Q: A phenylalanine near the end of the target's chain sits against aromatic side chains from both helices of a 75-residue minibinder. The target is a helix-turn-helix conjugative transposon-like domain-containing protein.

Target sequence: MKKNYPLVPFPLIVKAADGNSEAINQIIRHYRGYMTKRSLRLMKDEYGNQSMVVDEVLRGRMETRLITKILSFEIK

Starting binder: NEEDEDLDANGRPSRRGRRRIALMFLRIFYEELLLVDARAKAAVGPGREDSDELELAVLDEAWERAFRIYDALLQ

Predicted starting complex, target first:
Amino acid sequence: MKKNYPLVPFPLIVKAADGNSEAINQIIRHYRGYMTKRSLRLMKDEYGNQSMVVDEVLRGRMETRLITKILSFEIK
Amino acid sequence: NEEDEDLDANGRPSRRGRRRIALMFLRIFYEELLLVDARAKAAVGPGREDSDELELAVLDEAWERAFRIYDALLQ
């Protein structure tokens, strides 16, 4: 009971299963921390400095992939 | 009544059942995601960033594993 994941309200889960975009976005938000961490890239600027920067293209691809899977998942 | 049970009179998920199933799937998927990610990182080695294909494959494998568990629970 004390596990905070998942915290999505029941009506939101039902709406996500029916394809509601706002509900799907909230589910994506629950996984966003993971997707961001996995999208970090080591980048070197023109001065030779290195930093970890989020690869927004990869993160977007991961989000799109998850949205596609949610839309194909039917609660039976 | 039907909304108070996980299955309706026809054996299909009720509203309550649909909610429980969705929550169960989301929990299973998250746990599988962590497992598959850990295995992928161990295979590649620490400190190395993986290709886009590897990161997307982790999501795909975790989803497939979660779906197999979810499907088995519905049998």

What evidence is there for comparing swaps in this binder?

A: Every structure, and every gain, loss or tie, is a computational estimate rather than a measurement. Each step makes one swap in the current lead, initially the starting binder, and only improvements carry forward.

Q: Binder Phe29 rests against target Tyr31 and Leu66. Does Phe29 to Val strengthen the binder's hold?

A: No, predicted binding gets weaker. The variant has no reliable placement on the target, but valine is probably too short to fill the ring's space.

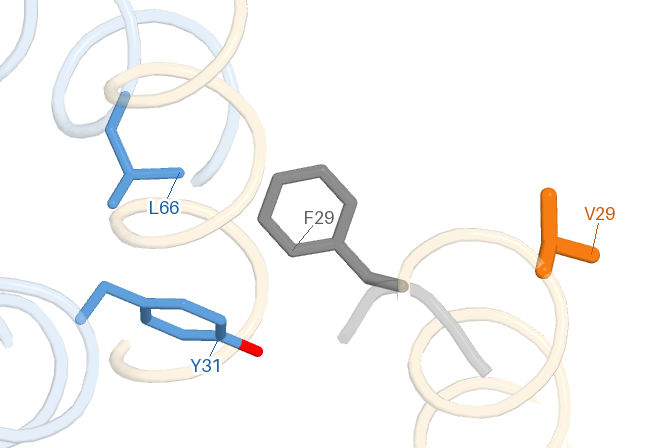
Phe29 to Val overlaid on the lead's pose near Tyr31 and Leu66, with the old side chain gray, the new one orange and target residues blue. Each close-up shows one of several predicted models, with close polar atoms joined by dashes; the description keeps to bonds found in a majority of the models.

Q: Binder Leu56 nestles among target Arg61, Met62 and Arg65. Does Leu56 to Tyr disrupt association?

A: Yes, predicted association is severely disrupted. No dependable arrangement emerges; the larger, rigid ring may not fit where leucine does.

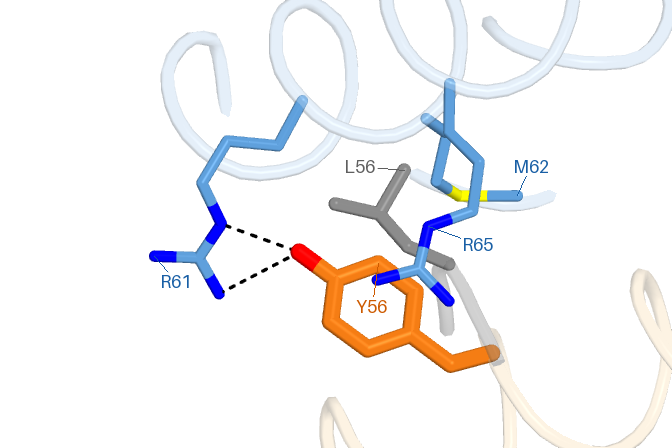
Leu56 to Tyr beside target Arg61, Met62 and Arg65.

Q: Binder Asp60 forms salt bridges with target Arg65 and Lys69. Is Asp60 to Trp predicted to improve on the current lead?

A: No, it is a long way backward. Its position is uncertain, but losing the charge pairing and adding bulk could both hurt.

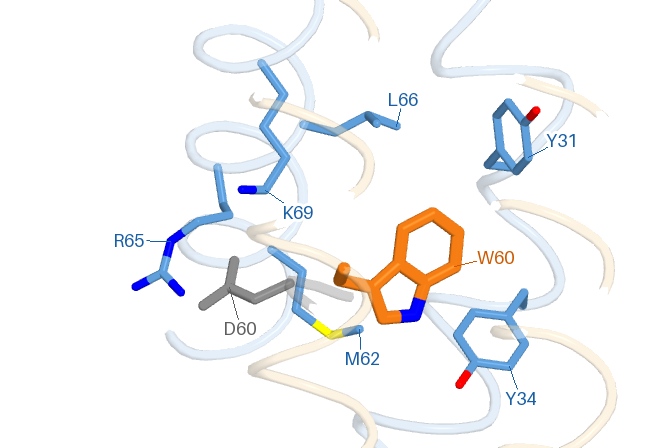
Asp60 to Trp overlaid on the lead's pose, with target residues including Arg65, Leu66 and Lys69.

Q: Pro13, in a binder loop, has no lasting target contact. Is Pro13 to Val likely to make the binder stickier?

A: No, predicted stickiness is about unchanged, so proline stays. Valine reaches target Lys76 and binder Asp37 settles against Arg38, while binder Leu23 leaves target Ile13. These changes may cancel out.

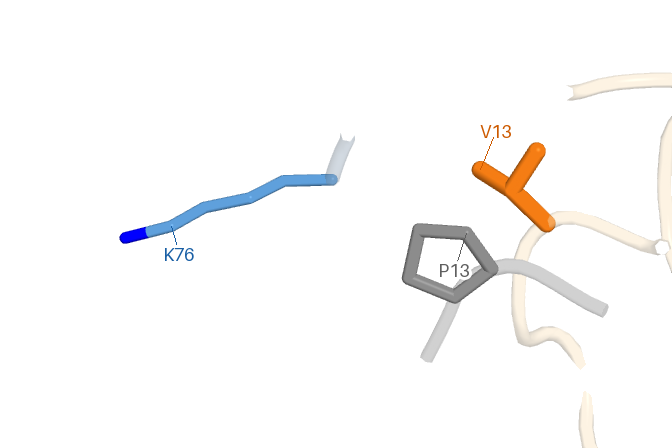
Pro13 to Val near target Lys76.

Q: Back at the aspartate that pairs with target Arg65 and Lys69, should I prioritize Asp60 to Ala?

A: No, deprioritize it; predicted binding falls sharply, with no trustworthy pose. Since small and large replacements both suffer, the lost negative charge is the likely common cause.

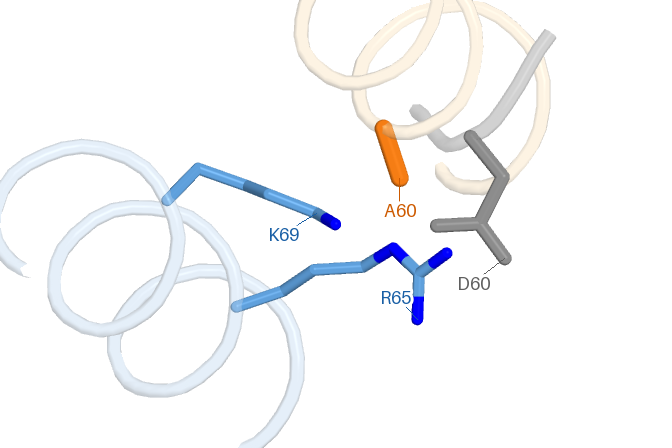
Asp60 to Ala facing target Arg65 and Lys69.

Q: Binder Lys41 lies against target Arg38, positive beside positive. Does Lys41 to Tyr strengthen the hold?

A: No, computed binding weakens, and the binder's placement is unclear. Removing a like charge looks helpful, so the contacts do not explain this result.

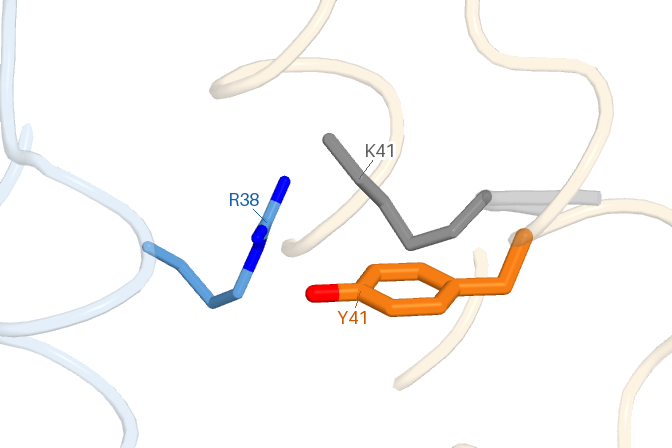
Lys41 to Tyr overlaid on the lead's pose beside target Arg38.

Q: Does Leu56 to Glu, replacing the leucine among target Arg61, Met62 and Arg65, disrupt association?

A: Yes, heavily, in the prediction, and no settled pose appears. Despite the nearby arginines, this spot probably needs a nonpolar partner for the methionine and the arginines' hydrocarbon stems.

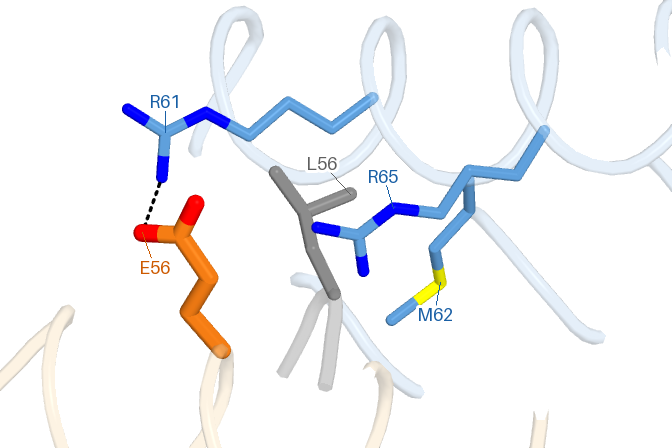
Leu56 to Glu among target Arg61, Met62 and Arg65.

Q: Binder Leu33 leans on target Tyr34. Is Leu33 to Met expected to improve on the current lead?

A: No, it is expected to be a setback. The new contacts are uncertain, though flexible methionine may sit less snugly on the ring than branched leucine.

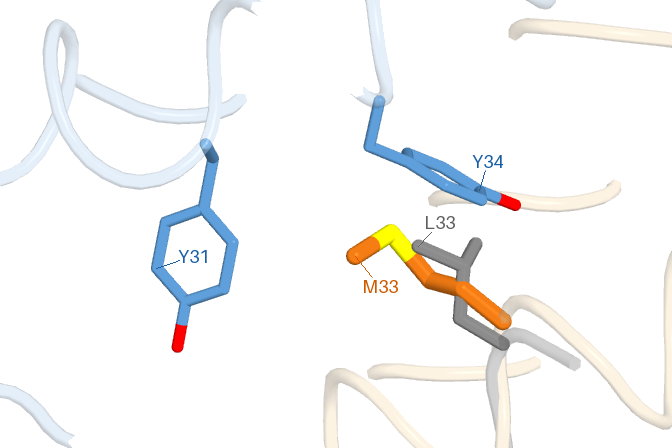
Leu33 to Met near target Tyr31 and Tyr34.

Q: Is Leu56 to Asp, again at the contact with target Arg61, Met62 and Arg65, likely to make the binder stickier?

A: No, it is predicted to be far less sticky and cannot be placed reliably. Like glutamate, aspartate presumably sacrifices nonpolar packing that its charge cannot repay.

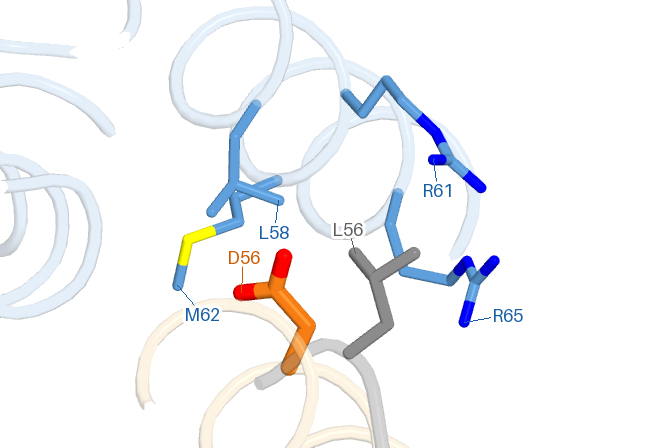
Leu56 to Asp overlaid on the lead's pose, with target Leu58, Arg61, Met62 and Arg65.

Q: Binder Phe25 meets Phe73, that phenylalanine near the target's end. Should I prioritize Phe25 to Glu?

A: No, put it aside; computed binding drops steeply. The geometry is unresolved, but a carboxylate is probably a poor substitute for a ring against this hydrophobic side chain.

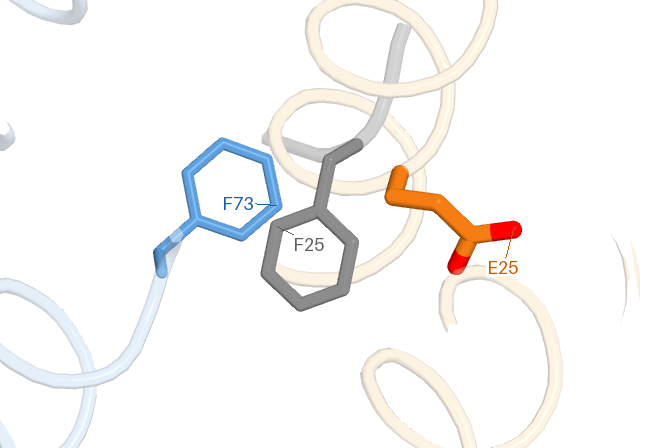
Phe25 to Glu beside target Phe73.

Q: Asp50, in a binder loop, has a backbone hydrogen bond to target Arg41. Does Asp50 to Tyr strengthen the hold?

A: No, predicted binding stays roughly level, so the starting binder remains the current lead. The backbone bond survives, and tyrosine lies against target Arg38 as binder Lys41 loses that packing. Binder Glu49 gains contacts with target Arg41 and Leu42, and binder Glu55 pairs with Arg41, apparently to little net benefit.

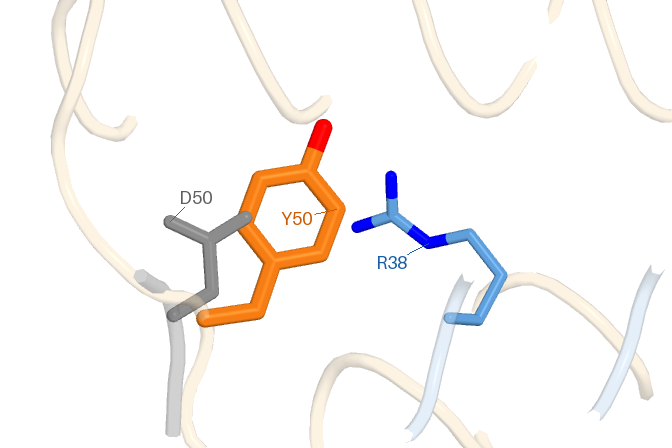
Asp50 to Tyr near target Arg38.

Q: Binder Leu26 makes a backbone hydrogen bond to target Tyr31. Does Leu26 to Phe disrupt association?

A: No, predicted association is promoted, and this becomes the current lead. Phenylalanine keeps the bond and fits against target Val8, Ile13, Ile27, Tyr31 and Phe73, probably filling a hydrophobic pocket that leucine leaves partly empty. Elsewhere, binder Arg18 and Ala22 gain contact with target Lys76 and Phe10 respectively, while binder Asp37 lets go of Tyr34.

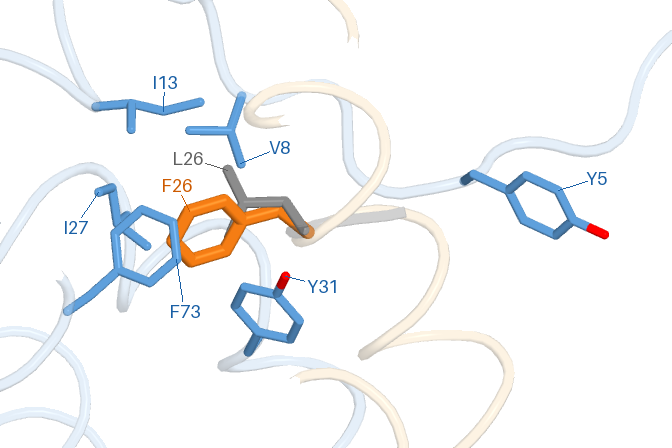
Leu26 to Phe amid target Tyr5, Val8, Ile13, Ile27, Tyr31 and Phe73.

Q: Ser51, in a binder loop, only grazes target Arg41. Is Ser51 to Glu predicted to beat the current lead?

A: No, they are roughly equal, and serine stays. Glutamate forms a salt bridge with Arg41, but binder Asp50 loses the bridge and packing it has there in the current lead. One acid seems simply to replace another.

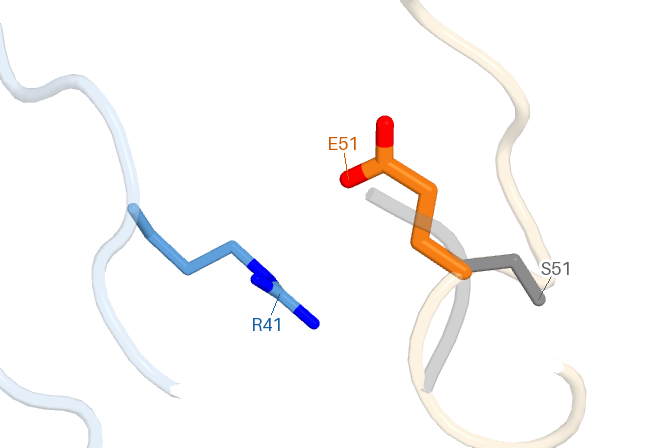
Ser51 to Glu beside target Arg41.

Q: Phe67, on the binder's second helix, just brushes target Lys76. Is Phe67 to Leu likely to make the binder stickier?

A: Yes, it is predicted to be stickier, and the swap is kept. Leucine tucks against target Phe73, and binder Tyr70 gains contact with Lys76. The smaller side chain may let these surfaces settle together.

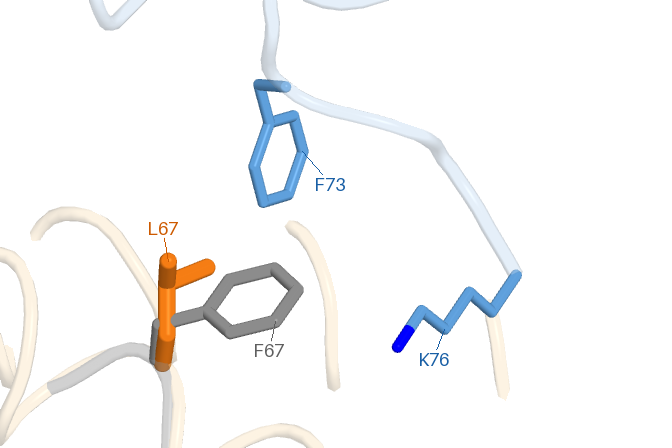
Phe67 to Leu near target Phe73 and Lys76.

Q: Leu23, on the binder's first helix, now touches target Pro9. Should I prioritize Leu23 to Ser?

A: Yes, prioritize it; predicted binding rises, and it joins the current lead. Serine hydrogen-bonds to the backbone of target Val8 and Phe10, although binder Tyr70 loses a bond to the backbone of target Glu74. A small hydroxyl plausibly suits these accessible backbone groups better than a greasy side chain.

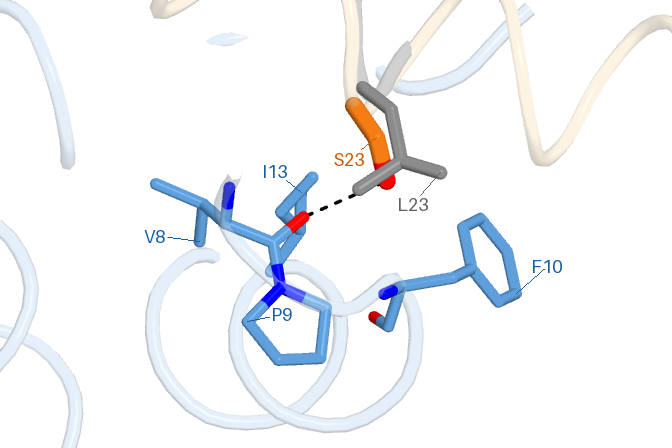
Leu23 to Ser alongside target Val8, Pro9, Phe10 and Ile13.

Q: Binder Leu56 still sits among target Arg61, Met62 and Arg65. Does Leu56 to Phe strengthen the hold?

A: No, modelled binding gets much weaker. The ring touches the same residues, but the binder shifts. Its Asp52 gains a salt bridge to target Arg61, while its Ala22 and Ser23 lose contacts with Phe10 and its Leu33 leaves Tyr31. Together with tyrosine's result, this suggests that shape matters here as well as hydrophobicity.

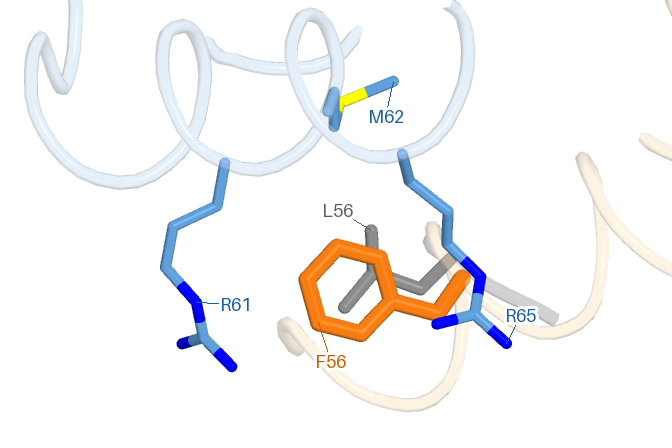
Leu56 to Phe against target Arg61, Met62 and Arg65.

Q: Binder Arg19 lies along target Phe10. Does Arg19 to Trp disrupt association?

A: Yes, predicted association suffers, so arginine stays. Tryptophan also touches Phe10, and the contacts offer no clear reason for the decline.

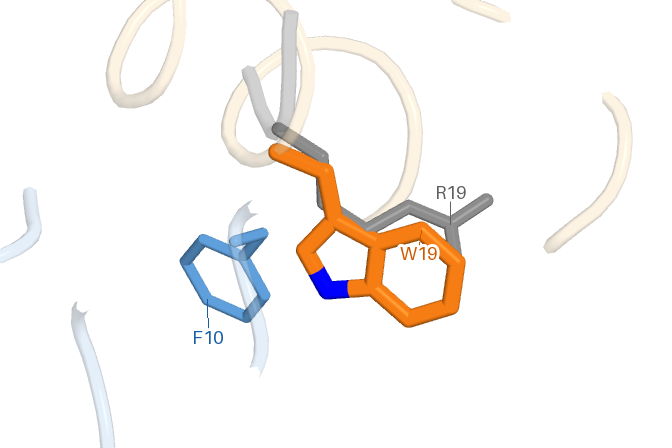
Arg19 to Trp beside target Phe10.

Q: Binder Arg18 now makes only glancing contact with target Lys76. Is Arg18 to Trp a predicted improvement on the current lead?

A: No, it loses ground. Tryptophan rests on Lys76 and binder Arg27 reaches target Leu7, but binder Tyr30 parts from target Pro6. That loss may outweigh the gains.

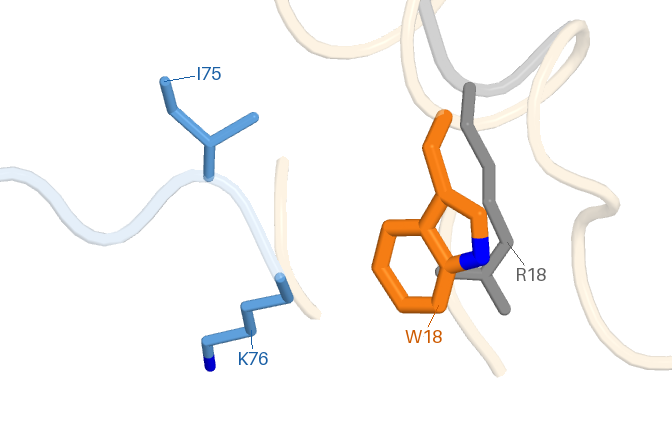
Arg18 to Trp near target Ile75 and Lys76.

Q: Which design comes out best overall?

A: The one combining Leu23 to Ser, Leu26 to Phe and Phe67 to Leu. It is predicted to bind far better than the start, with a confidently modelled interface.

Its sequence: NEEDEDLDANGRPSRRGRRRIASMFFRIFYEELLLVDARAKAAVGPGREDSDELELAVLDEAWERALRIYDALLQ

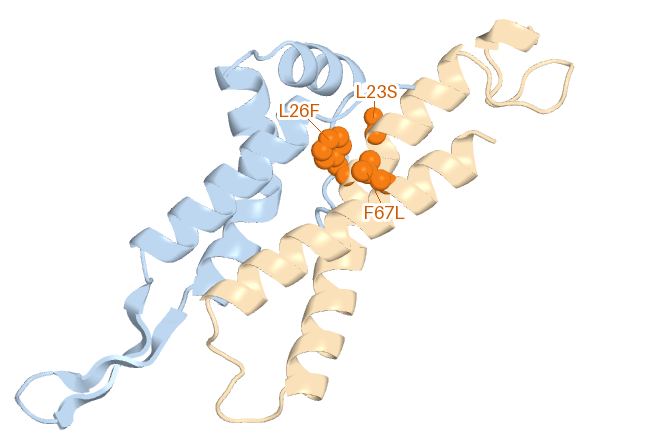
The whole final complex, with the target pale blue, the binder pale orange and side chains that differ from the start as orange spheres.

Q: What does this target want from a binder?

A: The predictions favor closely fitted hydrophobic side chains around target Tyr31 and Phe73. On the binder's first helix, that means Phe26 in the pocket, flanked by Phe25 and Phe29, with Leu33 against target Tyr34. Nearby, small, polar Ser23 meets the target's backbone. On the second helix, they favor Leu56 against target Met62, acidic Asp60 between target Arg65 and Lys69, and Leu67 against Phe73. Binder Trp63 and Tyr70 also touch Phe73, though no swap tests them.

They argue most strongly against rings or acids at binder position 56, removing the charge at 60, or putting an acid at 25. They also disfavor valine at 29, methionine at 33, tyrosine at 41 and tryptophan at 18 or 19. New contacts from the binder's loops make little predicted difference; the gains come from matching size and chemistry along its helices.